# Designing a minibinder for a DUF357 protein

The target is a DUF357 domain-containing protein from the TACK group.

Target sequence: MTVKEMAERYIKKMSRALEDVEITGCESLDPRRVDEVIDEAKRYFEDAKYYLDRGLFETSLASIAYSEGLLDALRMLGLVKFEWG

Starting binder sequence: MKTLKEYREEFDNLVKELEEGKITLVEVLVGALKIERELIKNYKKGVFSEEEVVKVIIEIAEKLRKAMLEFPEQGNKDKKEEVLEELLKYAQ

This is the structural model for those sequences.
């Protein structure tokens, strides 16, 4: 699998995750903080598509992995739920 | 054991190295992900609070975005397979 194909695959997977993500709520944290992290994840997702379109496949892959990492960090903290599809 | 301040400084140093042309944007992205995964591990050990970790994650994400706008990747001139393989350890 090429780096381009990996980037395309992870971008598609992240797109589905972003549609499914639900904030589960947290009594100890301002819910706007969770939204801020999700918004950053969306921006890195858009960046990954931008780099893919420009043929910068390694940068695209790194950007999408970081986007996934942000969303997964929220899930590991118990602040959101979603499934990787 | 690194403190929150040391993690912030570690990320700031990655940006500085990018600005100096010593590393690529891909390396900064990998470094940021590694830092954020370490923050989560320390949260699970009870070292950092949820609020502290989220605050640092947001700060890093904002700084990284600014760095990406100021120093956009121009192309792949170096071998990056080892760096990308490390990145994939942290991705789903």
């Amino acid at each position: 699998m090429t780096v381009k194909e990996m980037a395309e695959r992870y971008i598609k997977k992240m797109s589905r995750a972003l549609e499914d993500v639900e904030i589960t709520g947290c009594e100890s944290l301002d819910p706007r903080r969770v939204d801020e992290v999700i918004d950053e994840a969306k921006r890195y997702f858009e960046d990954a598509k931008y780099y893919l379109d420009r043929g910068l496949f390694e940068t695209s892959l790194a950007s999408i992995a970081y986007s996934e990492g942000l969303l997964d960090a929220l899930r590991m903290l118990g602040l959101v739920k979603f499934e990787w599809g | 054991m690194k403190t929150l301040k040391e993690y912030r400084e570690e990320f700031d140093n990655l940006v500085k190295e990018l600005e100096e042309g010593k590393i690529t944007l891909v390396e900064v992205l990998v470094g940021a992900l590694k830092i954020e995964r370490e923050l989560i591990k320390n949260y699970k050990k009870g070292v950092f609070s949820e609020e502290e970790v989220v605050k640092v994650i947001i700060e890093i994400a904002e700084k990284l975005r600014k760095a990406m706008l100021e120093f956009p990747e121009q192309g792949n001139k170096d071998k990056k397979e080892e760096v990308l393989e490390e990145l994939l350890k942290y991705a789903q």

Every structure and binding effect here is a computer prediction, not a measurement.

## Variant 1: Ala61

Q: In helix 3, binder Ala61 touches target Glu40, and its backbone hydrogen-bonds to target Tyr44. Does phenylalanine in place of Ala61 reduce affinity?

A: Yes, predicted affinity falls far below that of the starting design, our first baseline. No reliable bound structure emerges, perhaps because the ring cannot fit where a methyl group sat.

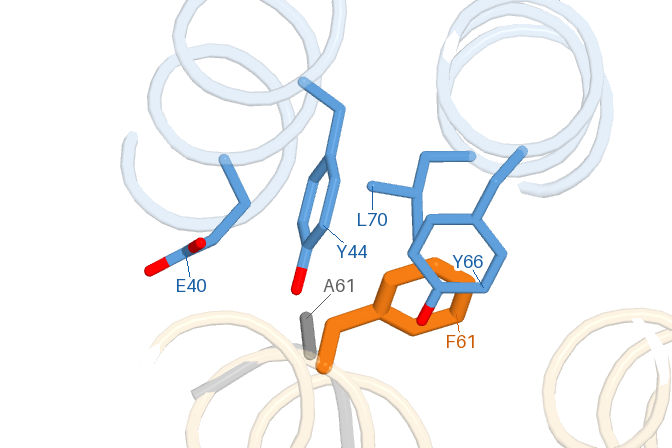
Phenylalanine (orange) in place of Ala61 (gray), overlaid on the baseline pose, with target Glu40, Tyr44, Tyr66 and Leu70 in blue. Here and below, any dashes link polar atoms that lie close in one sampled model; the text counts only contacts that most of the models share.

## Variant 2: Arg65

Q: Binder Arg65, in helix 3, forms a salt bridge with target Glu40, lies against positively charged target Arg43 and makes a backbone hydrogen bond to target Tyr44. Would lysine in place of Arg65 disrupt binding?

A: Yes, modelled binding weakens. Lysine keeps the backbone bond but pairs with target Asp47, while binder Glu36 loses its hydrogen bond and packing with target Tyr66. Arginine's broader tip may seat the helix better.

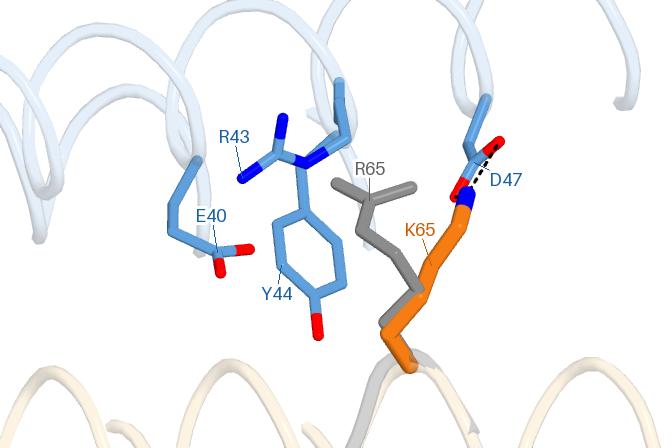
Lysine in place of Arg65, with target Glu40, Arg43, Tyr44 and Asp47.

## Variant 3: Ala61

Q: With glutamine in place of Ala61, next to target Glu40 and Tyr44, does the binder hold on more or less avidly?

A: Far less avidly, the prediction suggests, and its placement is uncertain. A flexible polar side chain fares poorly just as the ring does, which points to size as the problem.

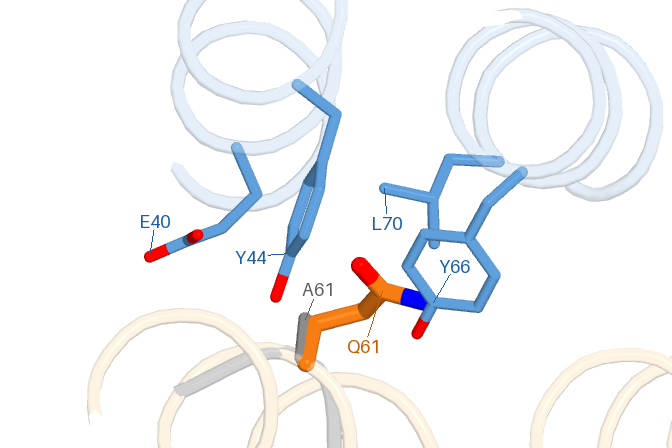
Glutamine in place of Ala61, overlaid on the baseline pose, with target Glu40, Tyr44, Tyr66 and Leu70.

## Variant 4: Val54

Q: Binder Val54, in helix 3, rests against Leu29 in a target loop. What is the expected outcome of alanine in place of Val54?

A: Binding is likely to be severely impaired relative to the baseline. The complex cannot be modelled with confidence, but removing two methyl groups plausibly costs important hydrophobic contact.

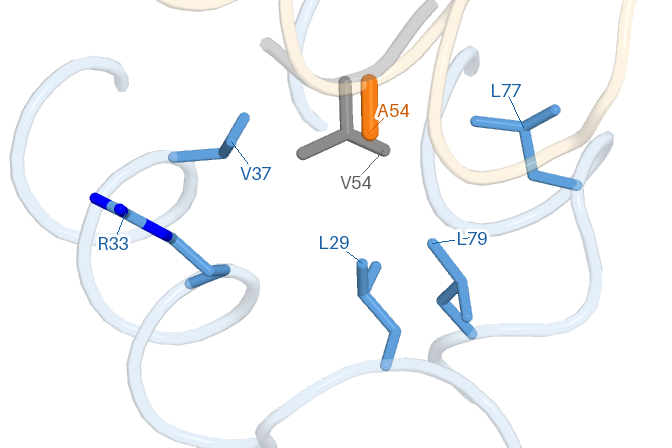
Alanine in place of Val54, with target Leu29, Arg33, Val37, Leu77 and Leu79.

## Variant 5: Glu73

Q: Glu73, in a binder loop, touches target Thr59. What is the binding consequence of glutamine in place of Glu73?

A: Greatly reduced predicted binding. The now neutral side chain still touches target Thr59, while binder Leu87 loses contact with target Ala65. These small shifts do not explain so large a drop.

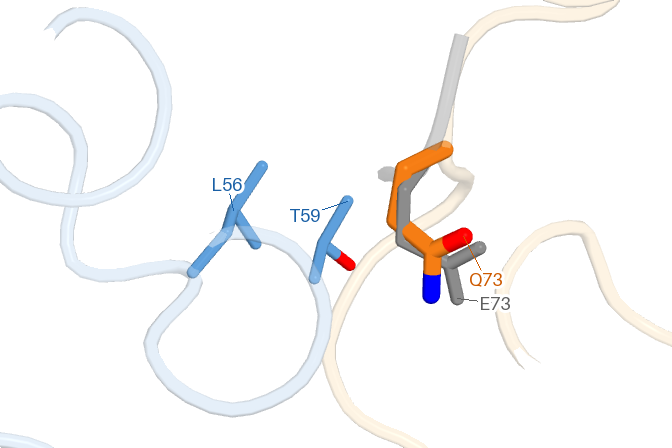
Glutamine in place of Glu73, with target Leu56 and Thr59.

## Variant 6: Val53

Q: Binder Val53, in helix 3, only grazes target Leu77. Does methionine in place of Val53 make a better, worse or equivalent binder?

A: A much worse one, as computed, with no dependable bound arrangement. The longer side chain may lack room. The starting design remains the baseline.

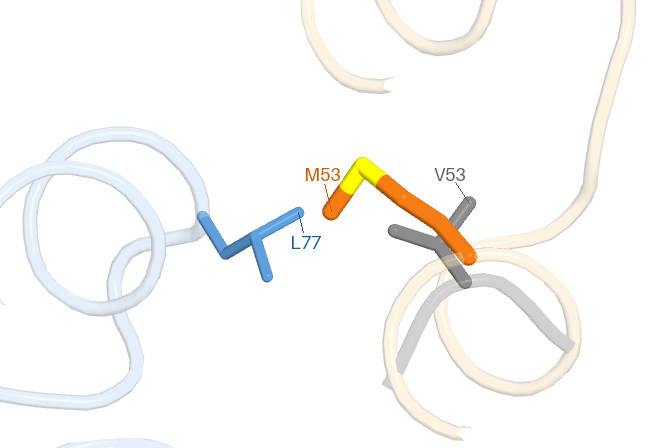
Methionine in place of Val53, with target Leu77.

## Variant 7: Glu50

Q: Binder Glu50, in helix 3, hydrogen-bonds to target Ser28 and touches target Leu79. Does isoleucine in place of Glu50 reduce affinity?

A: No, predicted affinity rises sharply. Isoleucine gives up the hydrogen bond and nestles among target Cys26, Leu29 and Leu79, a greasy patch that probably prefers a hydrocarbon to a charge. Elsewhere, binder Arg37 gains contacts with target Gly69 and Met76, while a few others lapse. This variant becomes the baseline.

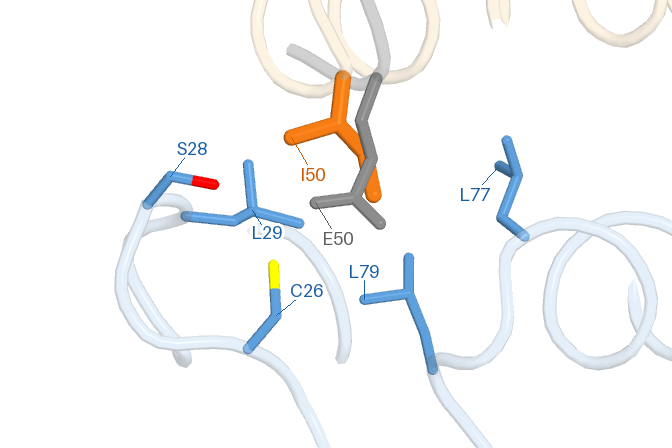
Isoleucine in place of Glu50, with target Cys26, Ser28, Leu29, Leu77 and Leu79.

## Variant 8: Lys55

Q: Binder Lys55, in helix 3, brushes target Arg33. Would glutamate in place of Lys55 disrupt binding?

A: No, modelled binding looks undisturbed. Glutamate forms a salt bridge with target Arg33, but binder Glu62 now sits near target Glu36, and their repulsion may offset the gain. The edit is not kept.

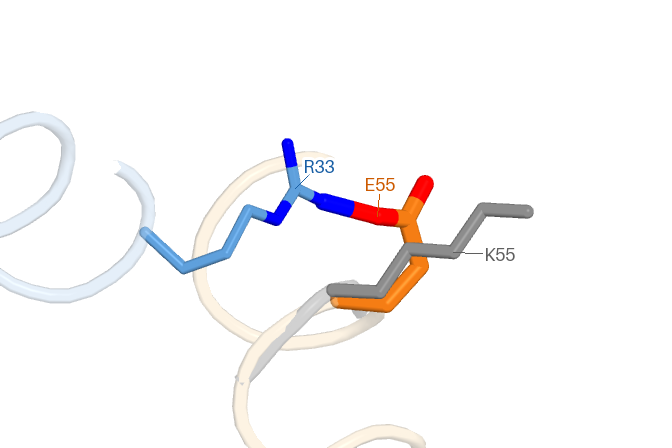
Glutamate in place of Lys55, with target Arg33.

## Variant 9: Ala91

Q: Ala91, in the binder's tail, contacts target Tyr10 and Ala65. With threonine in place of Ala91, is binding more or less avid?

A: Apparently neither, as predicted binding is about the same. Threonine meets the same two partners and seems to add little, so the baseline stands.

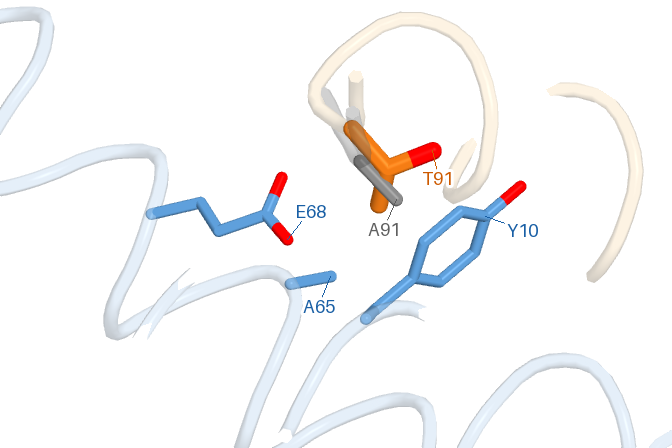
Threonine in place of Ala91, with target Tyr10, Ala65 and Glu68.

## Variant 10: Glu51

Q: Binder Glu51, in helix 3, lies against target Ser28 and Leu29. How should leucine in place of Glu51 compare with the baseline?

A: Binding is expected to be far weaker. Leucine only skims target Leu29, and among other shifts, binder Arg65 and Leu88 lose packing against target Tyr44 and Leu61, respectively. This position may be more exposed to water than its neighbor, which would suit glutamate.

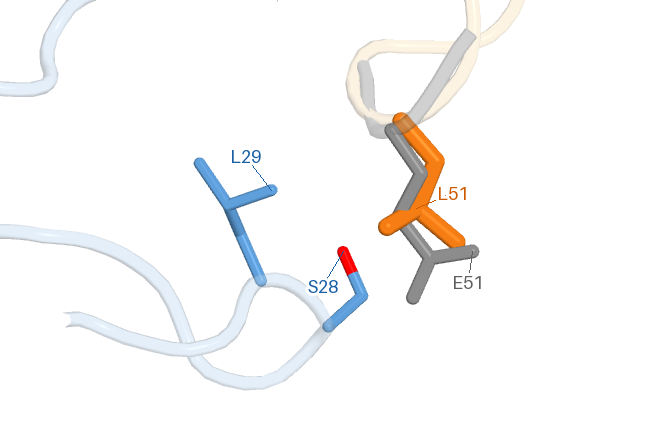
Leucine in place of Glu51, with target Ser28 and Leu29.

## Variant 11: Leu88

Q: Binder Leu88, in helix 4, meets target Met6, Tyr10 and Leu61. What does tyrosine in place of Leu88 mean for binding?

A: Essentially unaltered binding is predicted. The ring loses target Tyr10 but retains the other two partners, which apparently suffices. The baseline keeps leucine.

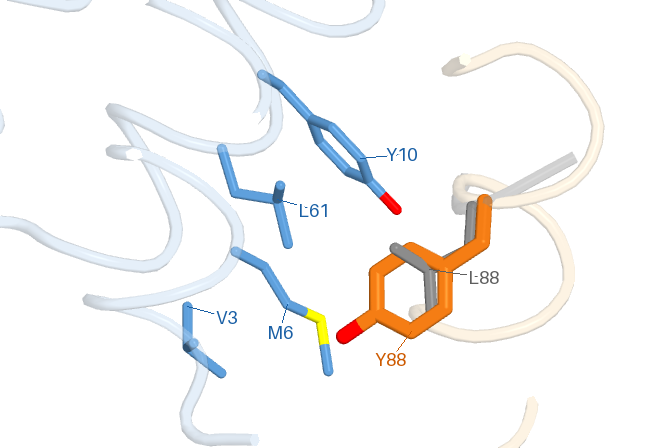
Tyrosine in place of Leu88, with target Val3, Met6, Tyr10 and Leu61.

## Variant 12: Leu64

Q: Binder Leu64, in helix 3, sits against target Tyr44 and Tyr66. Is the binder better, worse or equivalent with arginine in place of Leu64?

A: Worse, by prediction. Arginine still reaches both rings, but sheltering a charge from water there probably carries a cost that leucine avoids.

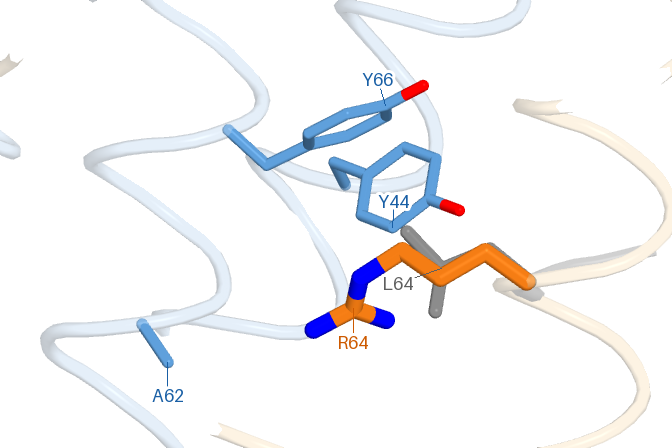
Arginine in place of Leu64, with target Tyr44, Ala62 and Tyr66.

## Variant 13: Gly75

Q: Gly75, in a binder loop, has only glancing contact with target Glu58 and Thr59. Does tyrosine in place of Gly75 reduce affinity?

A: Yes, computed affinity decreases. Tyrosine scarcely reaches target Thr59, so its bulk may burden the loop without adding useful packing.

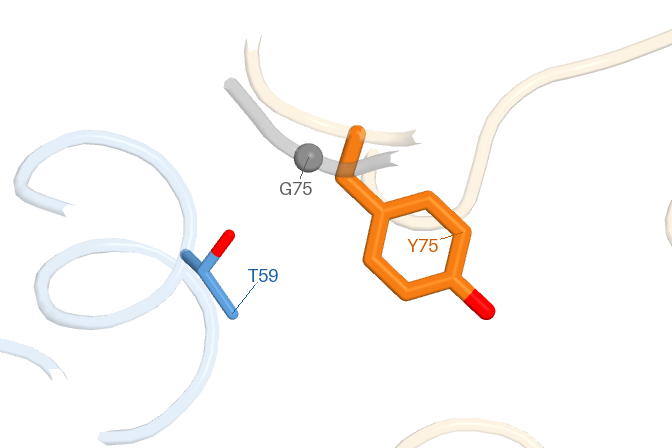
Tyrosine in place of Gly75, with target Thr59.

## Variant 14: Ala91

Q: Would phenylalanine in place of Ala91, where the binder's tail meets target Tyr10 and Ala65, disrupt binding?

A: No, predicted binding holds steady. The ring keeps both partners and adds target Leu61, Ile64 and Glu68. New polar contacts form elsewhere, though binder Leu88 loses target Leu61. Extra contact near a potentially mobile chain end may be worth little, and alanine stays.

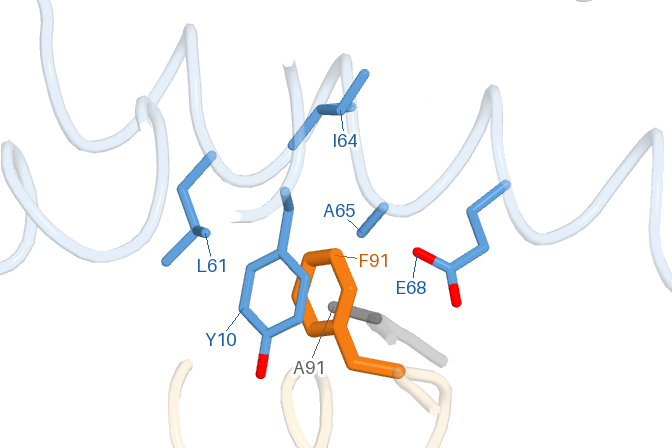
Phenylalanine in place of Ala91, with target Tyr10, Leu61, Ile64, Ala65 and Glu68.

## Variant 15: Ala61

Q: Binder Ala61 now touches target Glu40 and Tyr66, with its backbone still hydrogen-bonded to target Tyr44. Does serine in place of Ala61 make binding more or less avid?

A: Neither, according to the prediction. Serine retains those contacts, adds a hydrogen bond to target Glu40 and reaches target Leu70. Unlike phenylalanine and glutamine, it seems small enough to fit, but it is not carried forward.

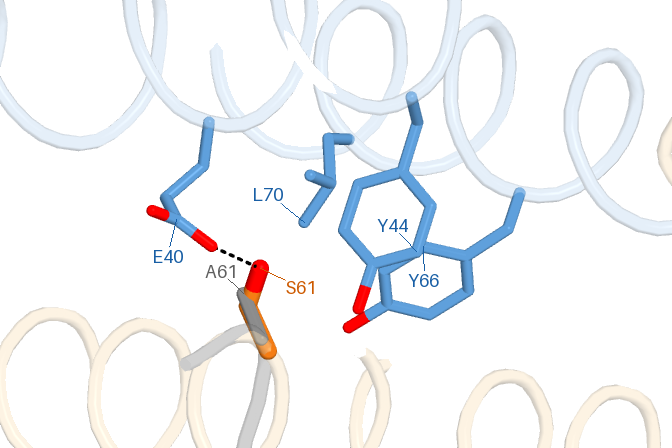
Serine in place of Ala61, with target Glu40, Tyr44, Tyr66 and Leu70.

## Variant 16: Arg65

Q: Binder Arg65 pairs with target Glu40 and leans on target Arg43 and Tyr44. What outcome is expected from valine in place of Arg65?

A: Predicted binding is impaired relative to the baseline. Valine preserves the packing and backbone hydrogen bond but cannot form a salt bridge. Since lysine also falls short, arginine's shape probably matters alongside its charge.

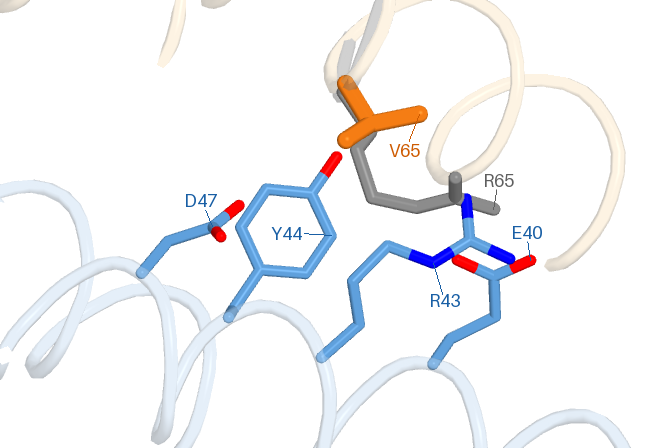
Valine in place of Arg65, with target Glu40, Arg43, Tyr44 and Asp47.

## Variant 17: Leu29

Q: The binder's own Leu29, in helix 2, contacts target Ala62 and Tyr66. What follows from phenylalanine in place of Leu29?

A: Enhanced binding, as modelled. The ring keeps both partners and adds target Tyr44 and Ser63, while binder Met68 picks up target Asp47 and Thr59. A larger aromatic side chain probably fills the space by the two tyrosines more completely. This variant becomes the baseline.

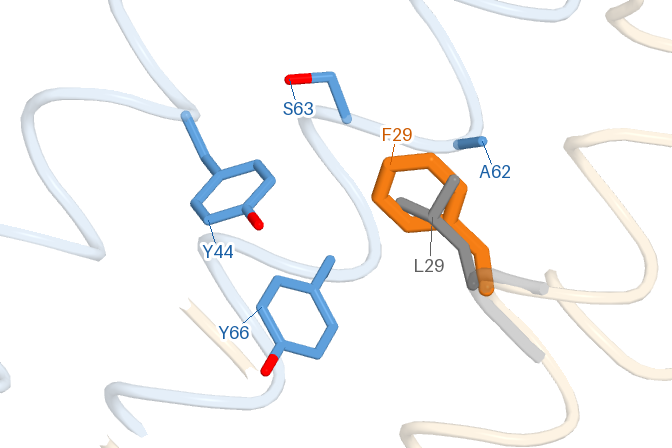
Phenylalanine in place of Leu29, with target Tyr44, Ala62, Ser63 and Tyr66.

## Variant 18: Gly75

Q: Binder Gly75 still sits at the fringe of target Glu58 and Thr59. Is asparagine in place of Gly75 better, worse or equivalent?

A: Equivalent in predicted binding, so glycine stays. Asparagine makes the same faint contacts, suggesting that the loop accepts a modest side chain more readily than a bulky tyrosine.

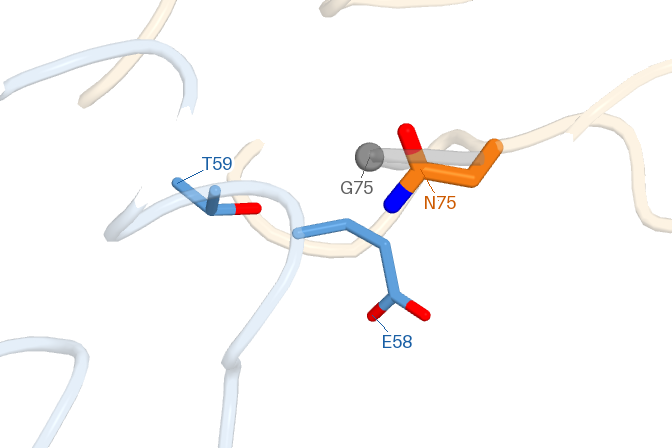
Asparagine in place of Gly75, with target Glu58 and Thr59.

## What the predictions favor

The best design is variant 17, with isoleucine in place of Glu50 and phenylalanine in place of Leu29. Its interface is confidently modelled, and its predicted binding is far better than the starting design's.

Final sequence: MKTLKEYREEFDNLVKELEEGKITLVEVFVGALKIERELIKNYKKGVFSIEEVVKVIIEIAEKLRKAMLEFPEQGNKDKKEEVLEELLKYAQ

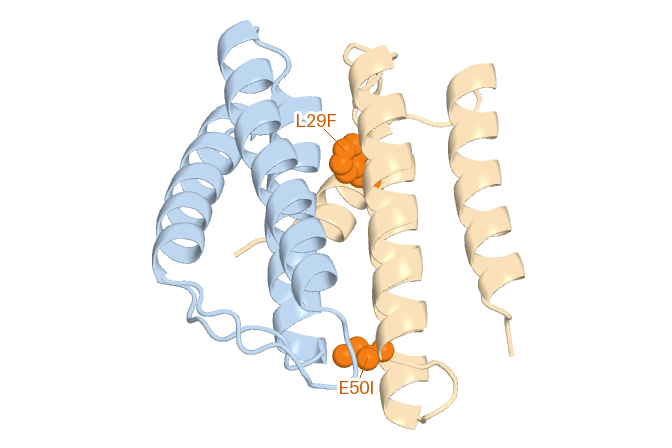
The final complex, with the target in pale blue, the binder in pale orange and the edited side chains Phe29 and Ile50 as orange spheres.

The predictions favor hydrophobic packing in two regions. Around target Tyr44 and Tyr66, they prefer an aromatic ring at binder position 29 and leucine over arginine at 64. At the patch formed by target Cys26, Leu29 and Leu79, they prefer the binder's branched Ile50 and Val54.

Along the binder's helix 3, they also favor a small residue at 61, arginine at 65 and glutamate at 51. Binder Arg65 has two acidic partners within reach, pairing with target Glu40 in earlier models and target Asp47 in the final one. Binder Glu73 is worth keeping too, though its contacts do not show why.

On the binder, the predictions argue against bulk at 61 or 75, a longer side chain at 53 and a shorter one at 54. Positions 55, 88 and 91 tolerate the edits tried without benefiting, so an added salt bridge or a wider contact area does not by itself mean better predicted binding.